Sequence changes in a nanobody designed against a DUF413 domain-containing protein from Alteromonadales

Starting nanobody (VHH): QVQLQESGGGLVQAGGSLRLSCAASGRSIDDFEVAWFRQTPGKEREFVAAIEVRTGRTLYADSVKGRLTISRGNAKNTVSLQMNVLKPDDTAVYYCAAIEDTDDYYRKYWGQGTQVTVSS

Target sequence: MPLVHGFIFENKFYDDTHFPHGFGKTGDFTIAEAEILTDIGRRLHMLEQEVCTPTNEVEKQFSQMCKEQSEGQTRIELLWQKYRRLTVYKPFHNLNGGRAA

Predicted structure:
């Protein structure tokens, strides 16, 4: 299976609710970050939700970070945590607003 | 570690042009993505354009499509925003930001802004 930054490529990742014009057009992400998130964000989400099994050390480390709720160690891990902070915690300063199970 | 100074703002009639410049000191601008944002009073800062300086890759907000061009400036250690066919809606304070995105950290450095006013 093809790997992108050490993660299995799935489909392109989009978030039309929080980033209807793409990740790169809000100023929250660099061009490179937006590209990475688009390319592997679906896989990162699947690993976080435990709907797939990590297949290599990069994915295992990412999954462990998610399970332990520990601080990310890699660029990809920090990027995903940044995305989660922007989409889960404070869209309306409401801890339950926008939450999806 | 890096200081940014915007210049080139001013008053211009609708349909006119301006060229903004973002000059970096303290560090090479090649280490950064440089982005322009703009803000009108009472609104959130809006993304305008970005350039990954080392590679030349660019990205533009849909609202400025085809009218603005971000590029490495002619002067040493600068990035330029060429603004053509200006509209009253382009009136804002324009800020440049230098964004450092490495394996270890993410940092954003802001300039102080330059006013662009487009009269109808």

The starting design sat on the target's Gly24–Thr30 loop and adjoining helical residues. Its framework residues Phe37 and Phe47 lay against the loop, CDR1 and CDR2 met target Ile31, and CDR3 reached target Thr30 and Glu33. Binder Arg57, Asp62 and Asp101 formed salt bridges with target Glu35, Lys25 and Arg75, respectively. All structures and outcomes were computed, not measured in the laboratory. Numbering is sequential along each chain rather than by an antibody scheme.

1. When S28T was applied to the starting design, binding was predicted to strengthen. Neither serine nor threonine at this CDR1 position kept steady contact with the target, so the contacts did not explain the gain. The mutant became the running best.

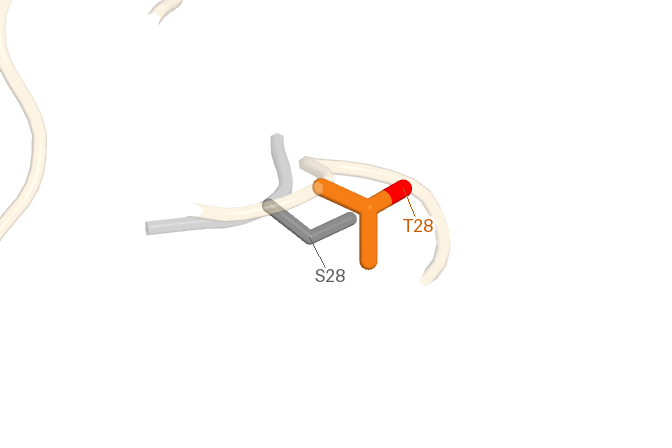
S28T, with no target residue near enough to draw; close-ups show old side chains in gray, new ones in orange and target residues in blue. In every panel, a dashed line is a polar contact in that particular model; the text counts only contacts that most of the models share.

2. All told, the Y105S mutant was expected to bind more strongly than the running best. This CDR3 position made no lasting target contact before or after, but binder Asp103 gained a salt bridge with target Arg75. Removing the bulky ring may have let CDR3 settle differently. Ser105 was carried forward.

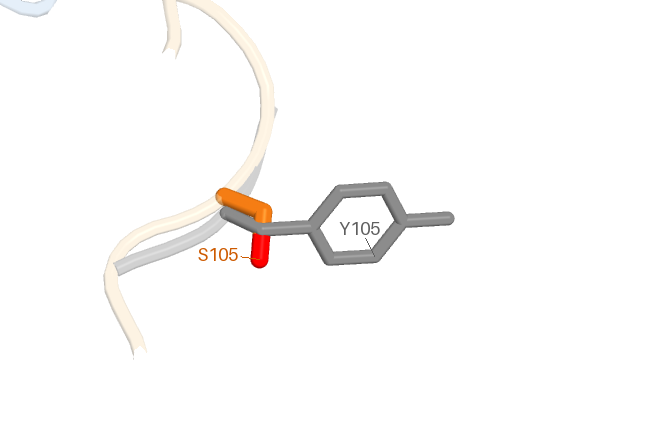
Y105S, with no target residue in drawing range.

3. E100F amounted to a predicted setback. Neither side chain steadily touched the target, yet binder Asp101 lost its hydrogen bond and packing with target Thr30, and the bridge from Asp103 to target Arg75 disappeared. The ring probably disturbed its CDR3 neighbours. Glu100 was retained.

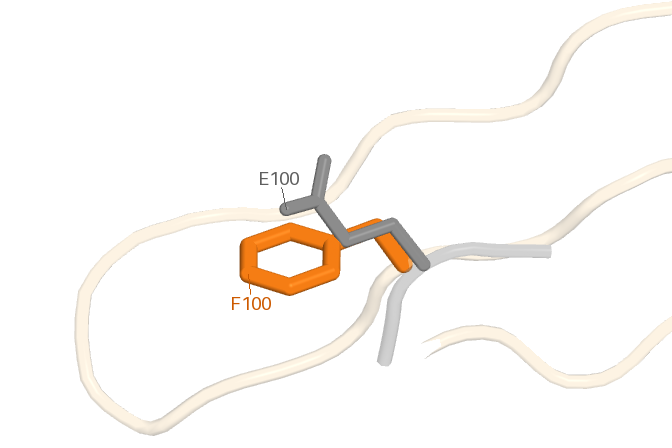
E100F, with no target residue close enough to show.

4. Under L59Y, I99R and Y106E together, the modelled interface became far weaker. Binder Leu59 had packed against target Gly24, Lys25 and Ile31, and Ile99 against target Thr30, while Tyr106 had hydrogen-bonded to target Glu33 and Lys82. The mutant could not be placed reliably. Glu106 might have been repelled by target Glu33, but no change was isolated, and all were discarded.

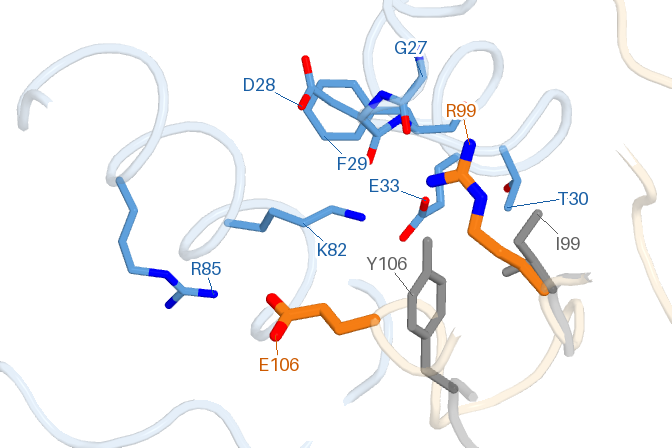
Y106E and I99R overlaid on the earlier pose, with target Gly27–Thr30, Glu33, Lys82 and Arg85.

5. With L59M applied, predicted binding was enhanced. In CDR2, Met59 packed against target Gly24, Lys25 and Ile31, as leucine had. Its flexible, unbranched side chain may have fitted this patch more closely while remaining hydrophobic. The change was kept.

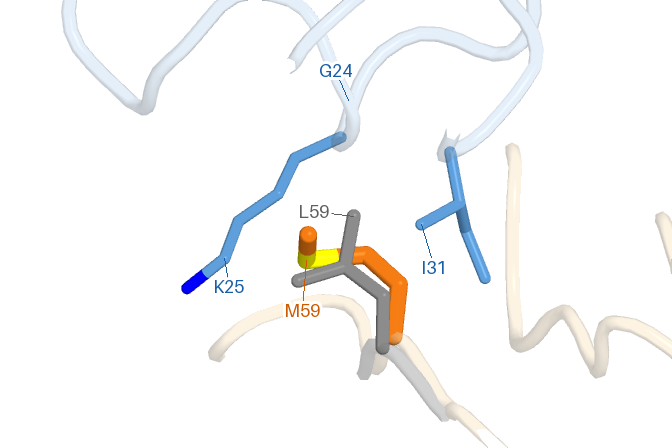
L59M beside target Gly24, Lys25 and Ile31.

6. When E33D, E100F and K108T were combined, computed binding strengthened. Binder Asp33 kept the packing on target Thr30 and the hydrogen bond to the target Ile31 backbone, but no longer packed on Ile31. Phe100 grazed target Thr30 and Glu33, and Thr108 hydrogen-bonded to the backbone of target Gly27, which Lys108 by then only brushed.

The pose also shifted. Binder Phe37 gained packing on target Lys25 and Thr26, and Arg57 on target Ile31, while Phe47 left target Thr26 and Gly27 and Asp62 lost its salt bridge. The shorter Asp33 and Thr108 may have allowed a seating that suited Phe100, which had been unfavorable alone. No single change could be credited, and all three were carried forward.

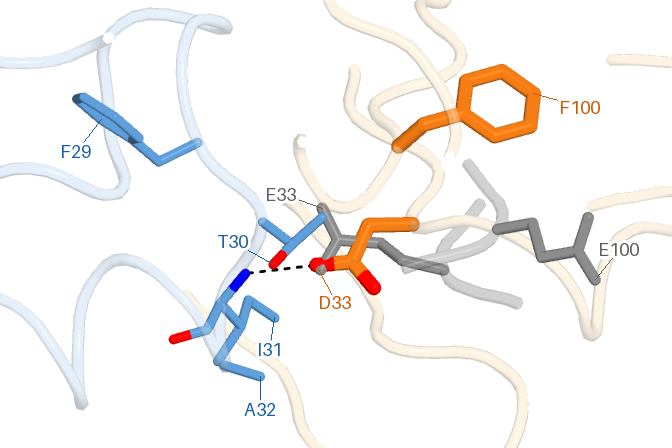
E33D and E100F near target Phe29, Thr30, Ile31 and Ala32.

7. Overall, the T58R mutant was predicted to bind far more weakly. Binder Thr58 had only skimmed target Ile31, and the mutant had no dependable pose. A long, charged side chain may have disrupted CDR2 between the interface residues Arg57 and Met59. Thr58 stayed.

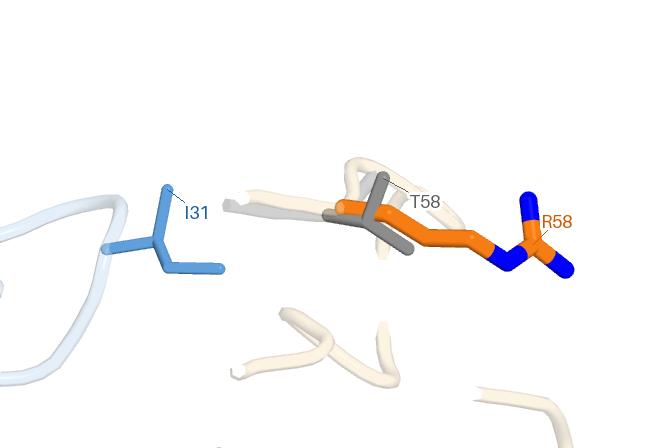
T58R superposed on the earlier pose, with target Ile31.

8. The combination of R57I, F100Y and T102V was a large predicted setback. Binder Arg57 had paired with target Glu35, and Phe100 had made only glancing contact. Thr102 had hydrogen-bonded to target Glu33 through both side chain and backbone, and packed on target Leu78 and Lys82. No trustworthy pose emerged. Losing the arginine's charge and the threonine's hydroxyl could each have mattered, and the mutant was dropped.

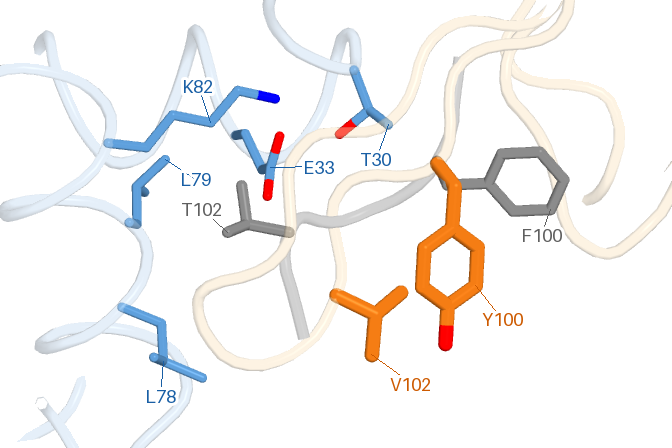
T102V and F100Y laid onto the earlier pose, with target Thr30, Glu33, Leu78, Leu79 and Lys82.

9. Under F100Y alone, the computed interface became weaker. Tyrosine brushed target Thr30 and Glu33 just as phenylalanine had, so the contacts offered no explanation. The loss was smaller than in mutant 8, suggesting that R57I, T102V or both had added to that decline. Phe100 was kept.

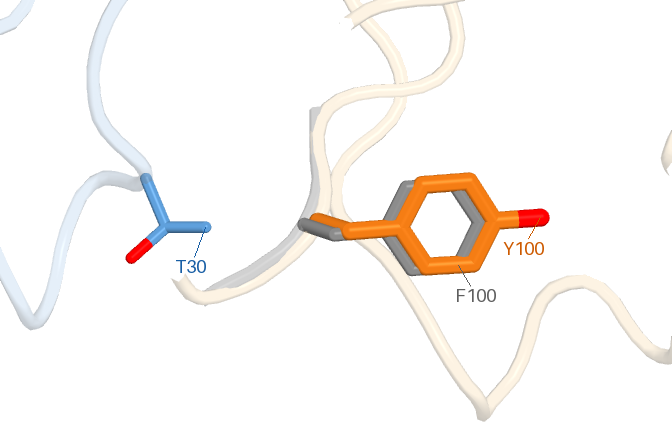
F100Y next to target Thr30.

10. With I99F, T102N and Y106Q applied, expected binding was greatly reduced. Phe99 still packed on target Gly27, Phe29 and Thr30, but Asn102 lost threonine's hydrogen bonds and packing and scarcely reached target Glu33. Gln106 kept tyrosine's contact with target Lys82 but not Arg85, and binder Phe37 came off target Lys25. Either crowding at position 99 or a poor fit at 102 could have loosened CDR3. None of the changes was adopted.

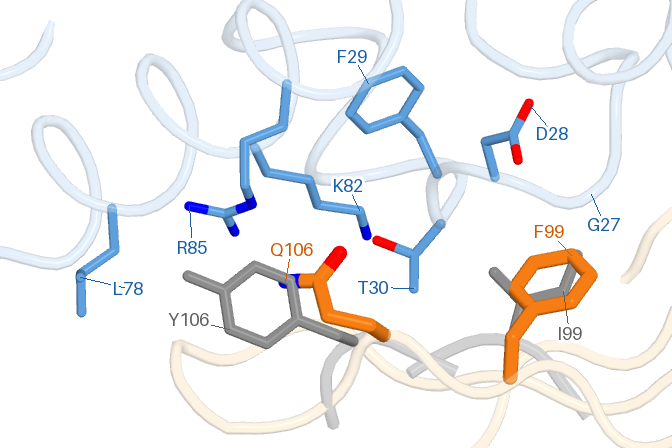
I99F and Y106Q with target Gly27–Thr30, Leu78, Lys82 and Arg85.

11. When R57K was applied, predicted binding remained about the same. Lysine preserved both the packing on target Ile31 and the salt bridge with target Glu35, suggesting that either long, positive side chain could serve. The running best kept Arg57.

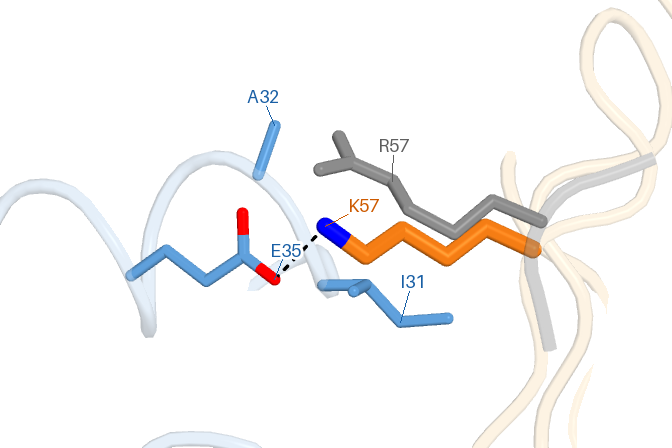
R57K with target Ile31, Ala32 and Glu35.

12. Taken together, R57Y, F100L and D101F were predicted to make binding far weaker. The mutant yielded no reliable pose. It lacked the charges with which binder Arg57 and Asp101 had paired with target Glu35 and Arg75, and Phe101 could not supply aspartate's hydrogen bond to target Thr30. These losses probably outweighed any relief of repulsion between Asp101 and target Glu33, although F100L may also have contributed. The mutant was set aside.

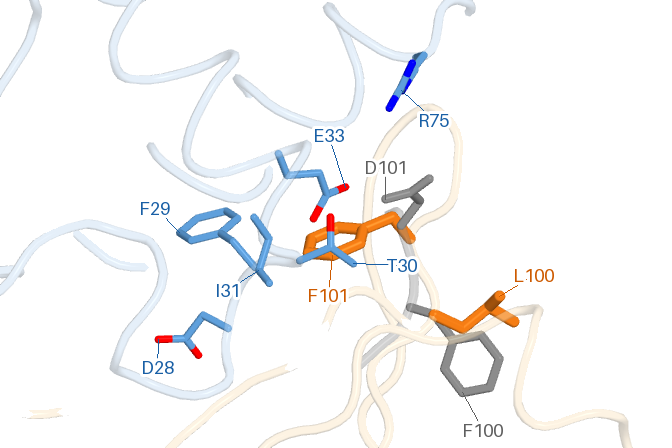
D101F and F100L overlaid on the earlier pose, with target Asp28–Ile31, Glu33 and Arg75.

13. F100L by itself was a computed setback. Leucine still grazed target Thr30 but no longer reached target Glu33. Since tyrosine had also fared worse, this pose seemed to prefer a ring without a hydroxyl, perhaps for shaping CDR3. Phe100 remained.

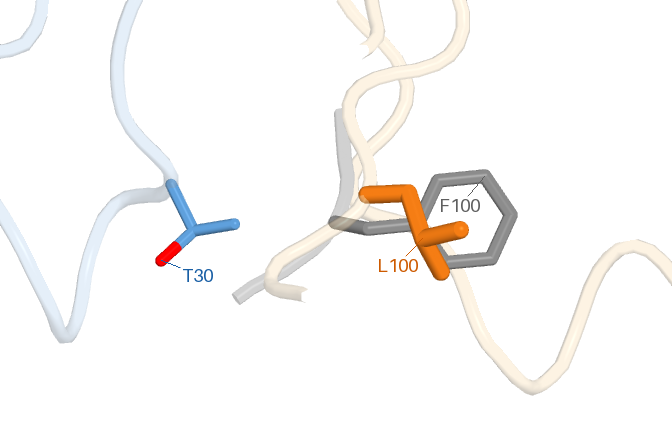
F100L next to target Thr30.

14. Under I99Y, the modelled interface became much weaker. Tyrosine touched target Gly27, Phe29 and Thr30, as isoleucine had, but binder Thr102 lost its hydrogen bonds to target Glu33, and Phe37 its packing on target Lys25. Mutant 10, also aromatic at 99, had shown similar losses, suggesting that a ring here pried neighbouring contacts apart. Ile99 was retained.

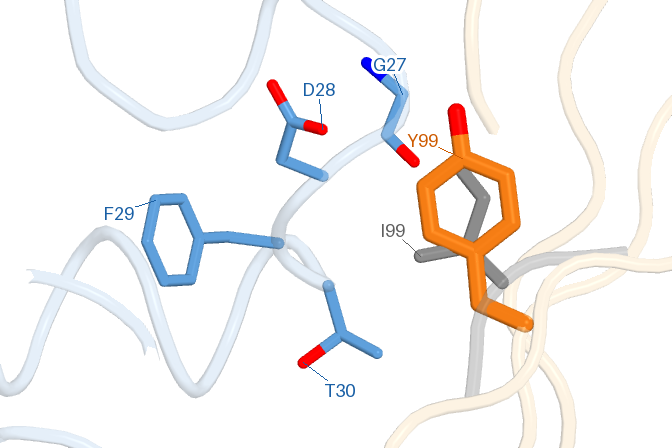
I99Y against target Gly27, Asp28, Phe29 and Thr30.

15. With I51F applied, predicted binding was sharply reduced. Binder Ile51 had made only marginal contact with target Ile31, and the mutant's placement was uncertain. This position usually faces the nanobody core, so a ring may have distorted CDR2. The change was not kept.

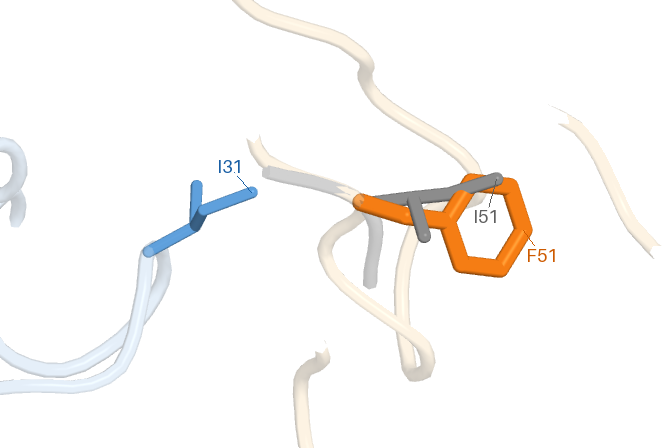
I51F superposed on the earlier pose, with target Ile31.

16. When Y106H was introduced, binding was expected to stay roughly unchanged. Histidine gave up tyrosine's packing on target Lys82 and Arg85, and binder Asp101 stopped packing on target Glu33. These contacts therefore appeared dispensable. Tyr106 stayed in the running best.

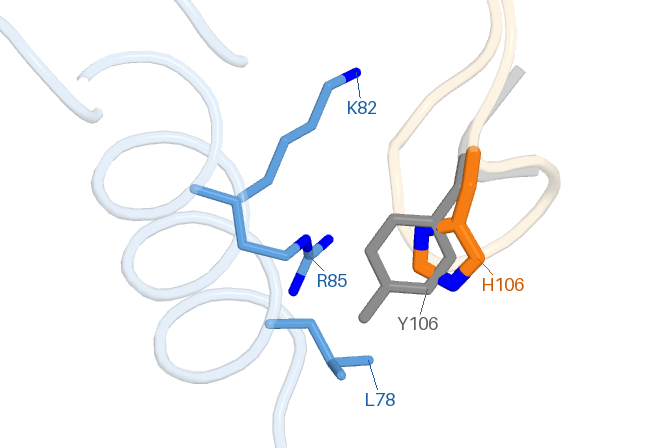
Y106H with target Leu78, Lys82 and Arg85.

The best design overall was mutant 6, carrying S28T, E33D, L59M, E100F, Y105S and K108T. It had a confidently modelled interface and was predicted to bind far better than the starting design.

Final sequence: QVQLQESGGGLVQAGGSLRLSCAASGRTIDDFDVAWFRQTPGKEREFVAAIEVRTGRTMYADSVKGRLTISRGNAKNTVSLQMNVLKPDDTAVYYCAAIFDTDDSYRTYWGQGTQVTVSS

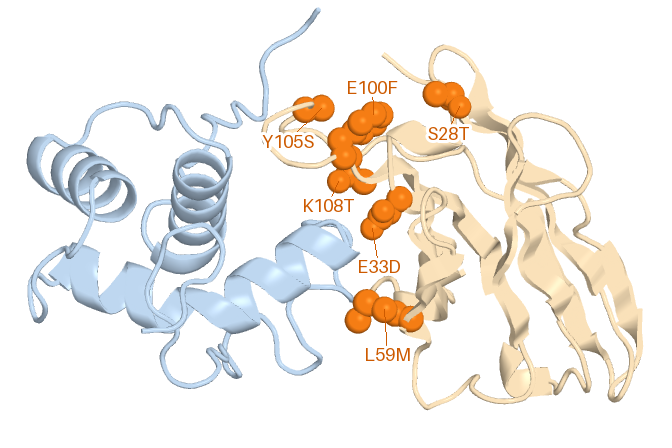
The final complex, with the target in pale blue, the binder in pale orange and side chains that differ from the start as orange spheres.

The predictions favored hydrophobic cover for the target's Gly24–Ile31 stretch, supplied by binder Phe37, Phe47, Met59 and the compact Ile99. They also favored polar partners along the neighbouring helices: arginine or lysine at binder 57 for target Glu35, Asp101 for target Thr30 and Arg75, and Thr102 for target Glu33. Support for positions 101 and 102 was indirect, as they were changed only in combinations. The short, polar Asp33 and Thr108, which bonded to the target backbone at Ile31 and Gly27, were favored as a set with Phe100. Away from the target, the predictions preferred Thr28 and Ser105, while position 106 tolerated histidine. They argued against a ring at binder 99 or 51, arginine at 58, tyrosine or leucine in place of Phe100, and combinations that stripped the interface of its charged and hydrogen-bonding groups.